Minibinder design against a Methanobrevibacter Brix domain protein

The target is a Brix domain-containing protein from Methanobrevibacter sp., possibly a single domain of the full protein.

Target sequence: MLISTSRKPSQKTRKFCKNLAHATGSNSVNRGKMNMRELLLKALEVDEFNLAIVNEIKGNPSRISFYSNKGELLLSILIGASEESEKMNIAPSQLKIVSEVSELDVLHKILDMDLVYKAEENYILISKSDDSVAKINFINKFGEKINFQINVKKILEVSND

The site combines a helix running from the target's M36 to L44, strands carrying N55, I57, R63 and Y67, and loops that include S6 to K8, R31, K58 and K70 to L73. The starting binder has 69 residues and faces this surface with two helices, mainly the second.

Starting binder: MSLRALEIMAEILRAYFRRRVEILRARFRAYGGDEDAEEMLEFFEDLLEDLIDELQARIFRAERKRRSQ

All structures and outcomes here come from computation, and none has been checked by experiment. Each trial applies mutations to the binder and is compared with the reference, the best design up to that point.

Trial 1. A57M/F60L is predicted to weaken binding greatly. In the second helix of the starting binder, A57 lies against the target's M36, Y67 and G71, while F60 covers its R37, L40, L41, L44 and K70. The variant has no reliable pose. Methionine may crowd a tight space, or leucine may cover too little of the hydrophobic patch.

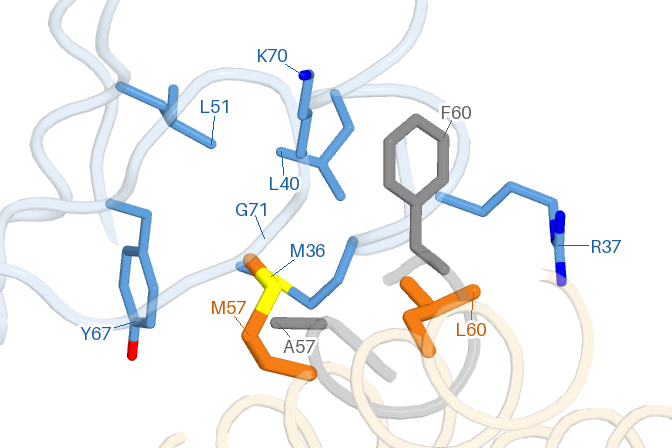
A57M/F60L near the target's M36, L40 and Y67, with old side chains gray, new ones orange and target residues blue. In every panel, a dashed line is a polar contact in that particular model; the text follows the consensus of the predictions, so the two can differ.

Trial 2. E7Y/Q56T is predicted to strengthen binding and becomes the reference. On the binder's first helix, tyrosine replaces glutamate against the target's R37. On the second, threonine gives up glutamine's hydrogen bond to the target's M36 backbone but touches both M36 and R37. Better packing around that arginine may outweigh the losses, which include a hydrogen bond from the binder's E11 to the target's N35. Neither mutation can be credited alone.

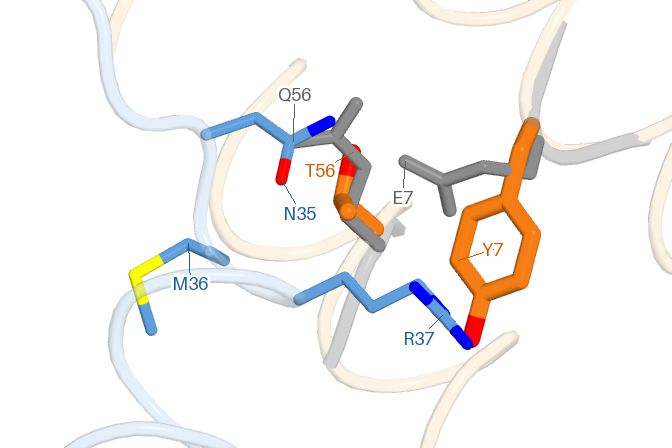
E7Y/Q56T beside the target's N35, M36 and R37.

Trial 3. E11H/E54Q/R61F is predicted to destabilize the complex severely, and its placement becomes uncertain. In the reference, the binder's E11 forms a salt bridge with the target's R7, E54 grazes the target's Y67 and L73, and R61 rests on its G71 and E72. Losing the salt bridge or putting a rigid ring against that loop could each be costly.

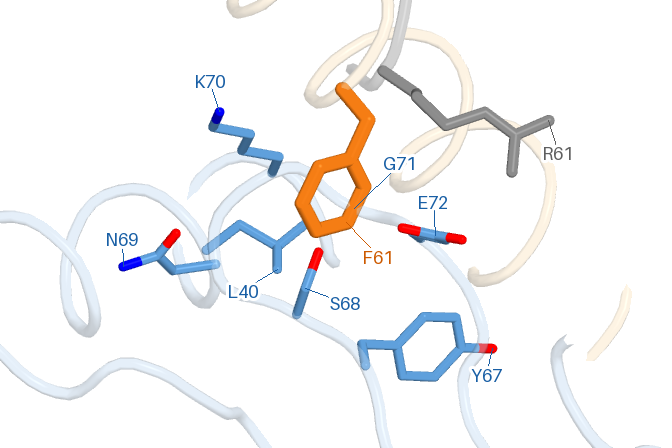
R61F overlaid on the reference pose, by the target's K70, G71 and E72.

Trial 4. D46E/R61V is predicted to stabilize the complex, and both mutations are carried forward. The binder's D46 scarcely reaches the target. Glutamate, one carbon longer, forms hydrogen bonds to the target's S6, N55 and E56 backbone, despite approaching the negative charge of E56. The binder's V61 keeps arginine's contacts with the target's G71 and E72. The added reach at position 46 is the likelier explanation, though it is not tested alone.

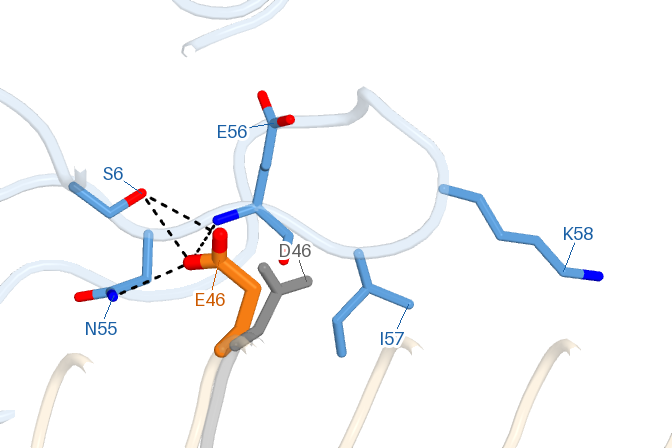
D46E with the target's S6, N55, E56 and I57.

Trial 5. With E39P/E42V/E49I, binding is predicted to weaken. The binder's E39 and E42 hold the target's K58 through a salt bridge and a backbone hydrogen bond, respectively, and both links disappear. The binder's I49 gains packing on the target's S6, but E46 loses its hydrogen bonds to the target's N55 and E56. These polar losses seem to go uncompensated, and proline may also disturb the helix.

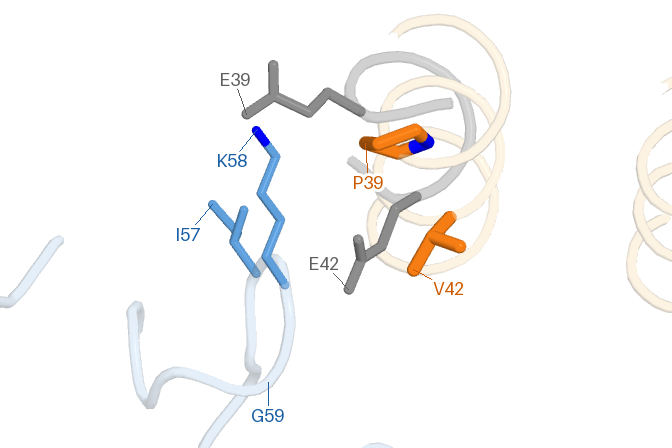
E39P/E42V next to the target's I57 and K58.

Trial 6. Y7V/E39R/D50S is predicted to destabilize the complex. The binder's V7 still touches the target's R37, with a smaller side chain. At binder position 39, arginine turns the salt bridge with the target's K58 into a meeting of positive charges, and at 50, serine reduces the salt bridge with the target's R63 to a hydrogen bond. A poorer charge match is a plausible cause.

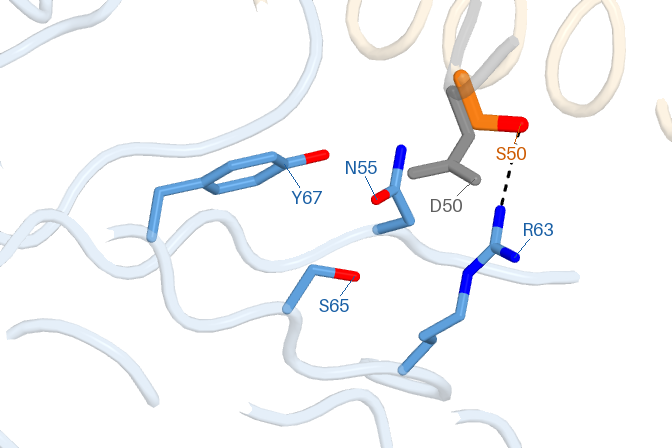
D50S facing the target's N55 and R63.

Trial 7. E39D/D53F is predicted to weaken binding sharply, with no dependable binding mode left. The binder's D53 pairs with the target's R31 and lies against its M36, so phenylalanine both removes a charge partner and adds bulk. That looks more disruptive than shortening the acid that faces the target's K58, although the two effects are not separated.

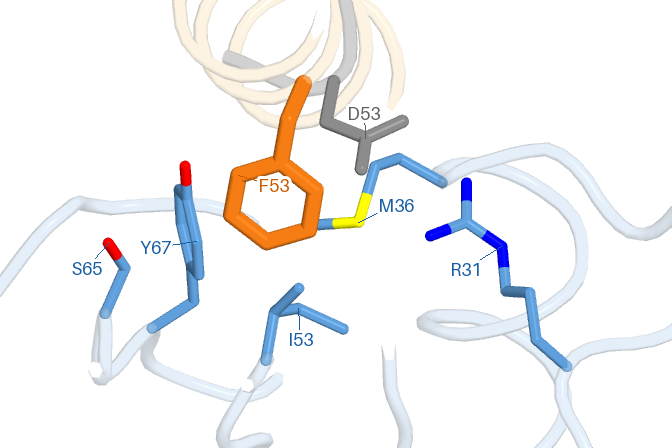
D53F overlaid on the reference pose, near the target's R31, M36 and Y67.

Trial 8. For R14I/E63K, the prediction is a greatly destabilized complex with no well-defined pose. The binder's R14 sits near the target's R7 and R31, so isoleucine should relieve repulsion, but it may forfeit packing on R7. The binder's E63 forms a salt bridge with the target's R37, and reversing that charge is the more obvious suspect.

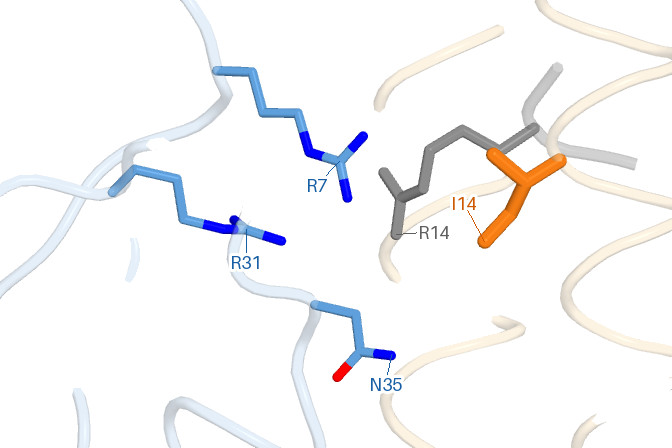
R14I overlaid on the reference pose, beside the target's R7, R31 and N35.

Trial 9. Y7M/E54Y/E63Q is predicted to weaken binding by a large margin. The binder's M7 stays on the target's R37, and Y54 packs against the target's L73, which glutamate only brushed. Neutral Q63, however, loses the salt bridge and nearly all contact with the target's R37. Together with trial 8, this suggests that the arginine needs an acidic partner here.

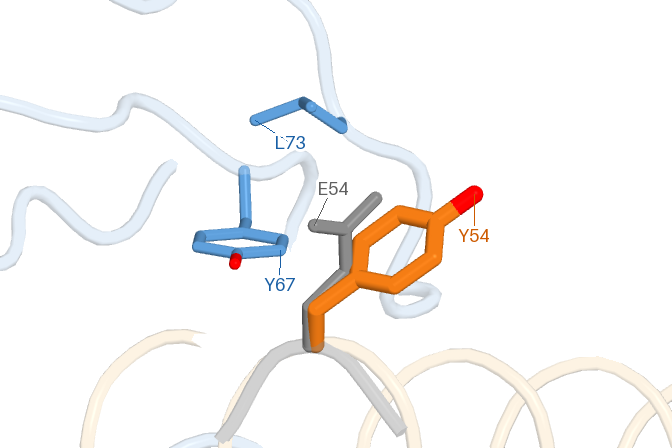
E54Y with the target's Y67 and L73.

Trial 10. L47K/D50T/V61D is predicted to destabilize the complex. It introduces like charges at two places: the binder's K47 near the target's R63, and its D61 near the target's E72. Threonine at binder position 50 replaces the salt bridge to R63 with packing, while the binder's E46 takes over the charge pairing. The new repulsions probably contribute, as may the loss of the bridge between the binder's E39 and the target's K58.

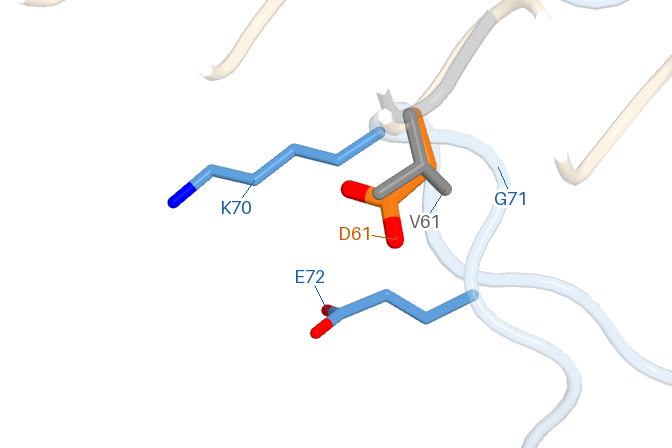
V61D by the target's K70, G71 and E72.

Trial 11. F60K/E63P is predicted to weaken binding drastically, and the binder cannot be placed with confidence. Lysine replaces the ring on the target's L40 and L41 with a positive charge close to its R37 and K70. Proline removes the salt bridge to the target's R37 and may kink the binder's second helix. Either could account for the result.

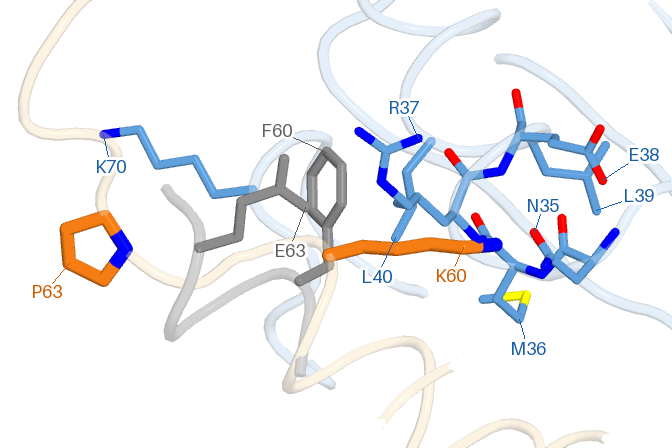
F60K/E63P overlaid on the reference pose, near the target's R37, L40 and K70.

Trial 12. E39L/I59T is predicted to destabilize the complex greatly, leaving no credible pose. Leucine cannot keep the salt bridge from the binder's E39 to the target's K58, and the binder's I59 has no consistent target contact to lose. The contacts do not readily explain so large an effect. Threonine favors helices less than isoleucine and might unsettle the binder itself.

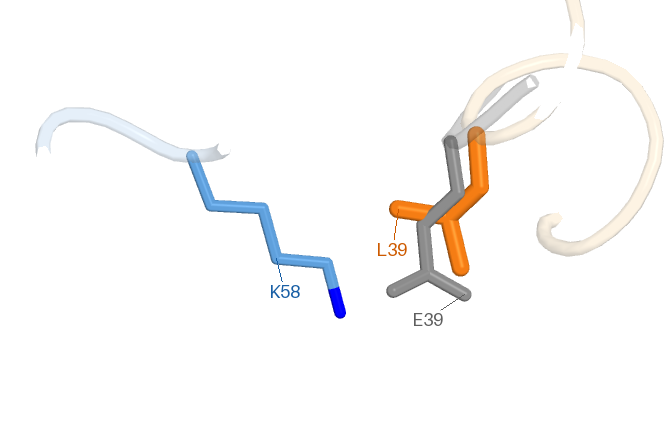
E39L overlaid on the reference pose, beside the target's K58.

Trial 13. D53V/F60M/R64S is predicted to weaken binding markedly, again without a trustworthy pose. Valine removes the salt bridge to the target's R31, and methionine puts a flexible chain where a flat ring covered the target's L40 and L41. The binder's R64 only skims the target's L44 and K70, so the other two mutations are likelier causes.

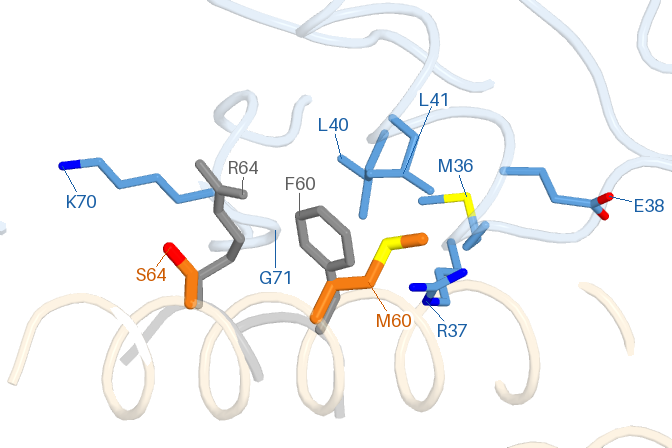
F60M/R64S overlaid on the reference pose, by the target's R37, L40, L41 and K70.

Trial 14. With E42D/D53V, the complex is predicted to be far less stable, and its geometry is unresolved. Shortening the binder's E42 may break its hydrogen bond to the target's K58 backbone. The more telling change is probably the loss of the acid facing the target's R31, since trials 7 and 13 also remove it and end the same way.

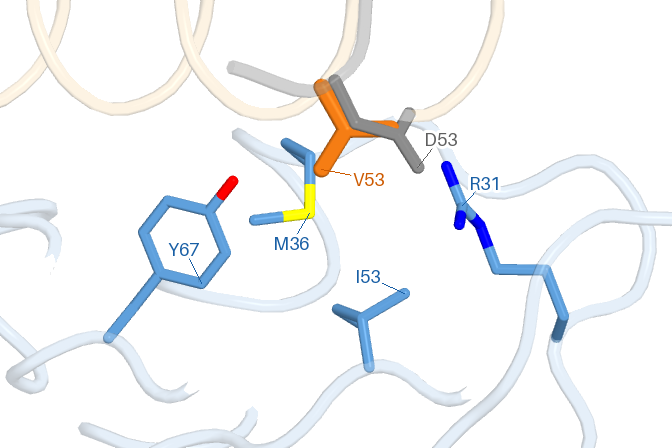
D53V overlaid on the reference pose, near the target's R31 and M36.

Trial 15. D50P/V61Y is predicted to weaken binding. Proline touches the target's R63 without pairing with its charge, and tyrosine contacts the target's K70 and E72 where valine met G71 and E72. Further along the interface, the binder's E39 and F43 lose hold of the target's K58 and I57. A proline in mid-helix may shift the binder, which a new salt bridge from its E22 to the target's K8 apparently cannot offset.

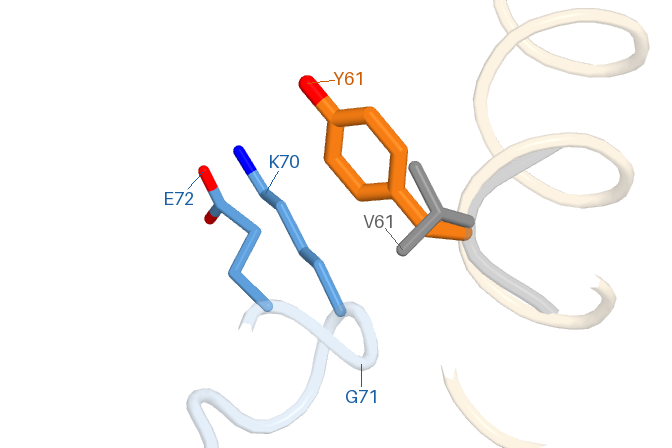
V61Y against the target's K70, G71 and E72.

Trial 16. E39L/E42G/D50V is predicted to strengthen binding and gives the new reference. The binder's L39 and G42 give up the links to the target's K58 and hardly touch the target. Its V50 packs on the target's N55 and R63. Meanwhile, the binder's E46 trades its earlier hydrogen bonds for one to the target's S62, packing on I57 and a salt bridge with R63. Valine may suit this spot because it adds nonpolar contact while a neighbor satisfies the arginine. The result also points to I59T as the main problem in trial 12, though the accompanying mutations differ.

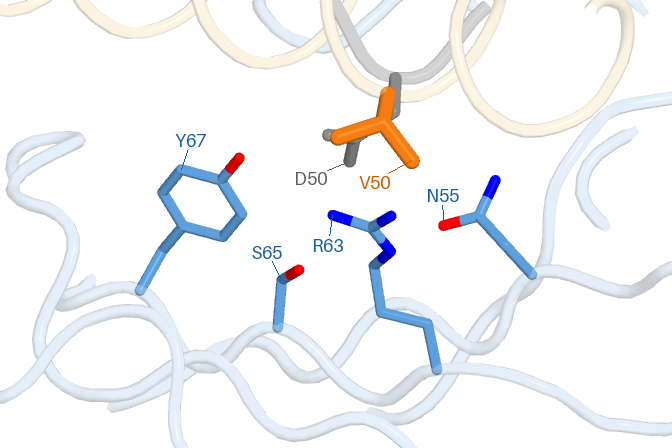
D50V facing the target's N55, R63 and Y67.

Trial 17. V50Y/E54F is predicted to destabilize the complex. Tyrosine keeps valine's contact with the target's R63 but loses that with N55, perhaps because the ring is too large to settle between them. Phenylalanine gains packing on the target's L73. As in trial 9, an aromatic residue at binder position 54 makes this contact without an overall benefit.

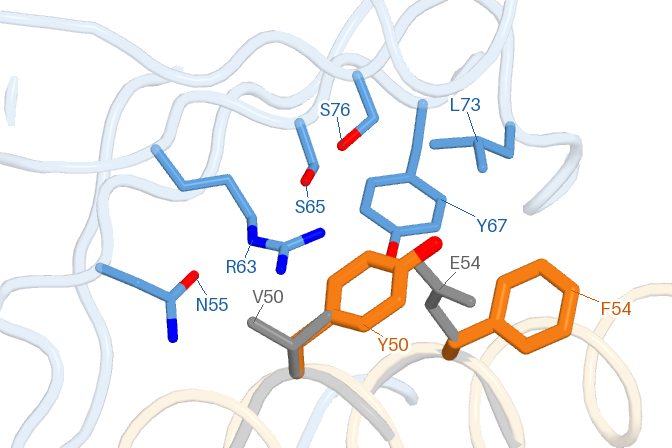
V50Y/E54F with the target's N55, R63, Y67 and L73.

Trial 18. E54D/A57L is predicted to weaken binding substantially. The shorter aspartate loses a marginal contact with the target's Y67 and L73. Leucine touches the target's Y67 and G71 as alanine does, but the binder's V61 no longer packs on the target's E72. Extra bulk at position 57 may push the helix outward, which would also fit trial 1, though these modest contact changes do not fully explain the drop.

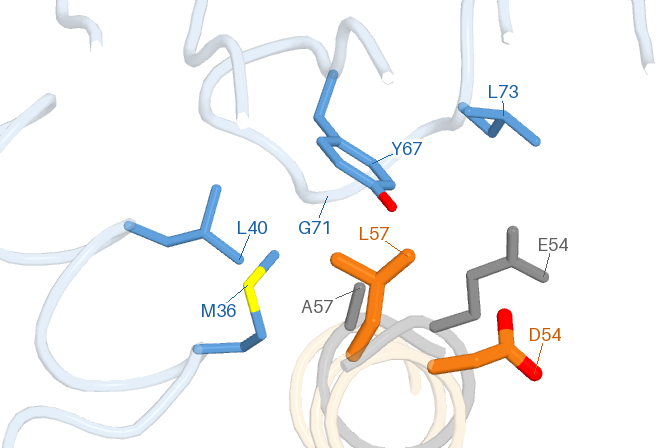
E54D/A57L near the target's Y67, G71 and L73.

The best design comes from trial 16 and carries E7Y/E39L/E42G/D46E/D50V/Q56T/R61V. Its interface is modelled with confidence, and it is predicted to bind far more strongly than the starting binder.

Final binder: MSLRALYIMAEILRAYFRRRVEILRARFRAYGGDEDAELMLGFFEELLEVLIDELTARIFVAERKRRSQ

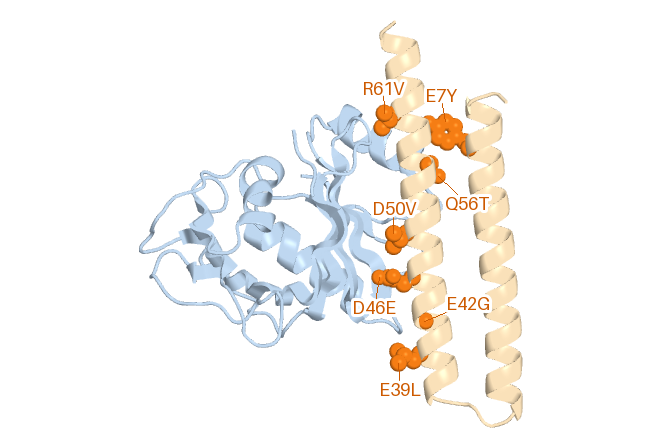
The final complex, with the target pale blue, the binder pale orange and side chains that differ from the start as orange spheres.

The predictions favor a helix with nonpolar packing flanked by acids that meet the target's arginines. Because mutations always come in groups, each preference is an inference. The packing centers on the binder's F60, over the target's L40 and L41, and a small A57 against the target's Y67 and G71. The acids most worth keeping are the binder's D53 for the target's R31 and E63 for its R37. Every variant that alters any of these positions is predicted to bind much more weakly.

Around this core, the favored binder has a glutamate at 46, long enough to reach the target's S62 and R63, and a compact valine at 50 against the target's N55 and R63. Valine at 61 suits the target's G71 and E72, while tyrosine at 7 and threonine at 56 pack on its R37 and M36. The binder's E11, paired with the target's R7, and its I59 are sensible to retain, whereas the links to the target's K58 appear dispensable when packing improves nearby.

The predictions argue against proline in the second helix, larger side chains at binder positions 50 and 57, and aromatic residues at 54 or 61. They also disfavor adding positive charge opposite the target's R37, K58 or R63, or negative charge beside its E72.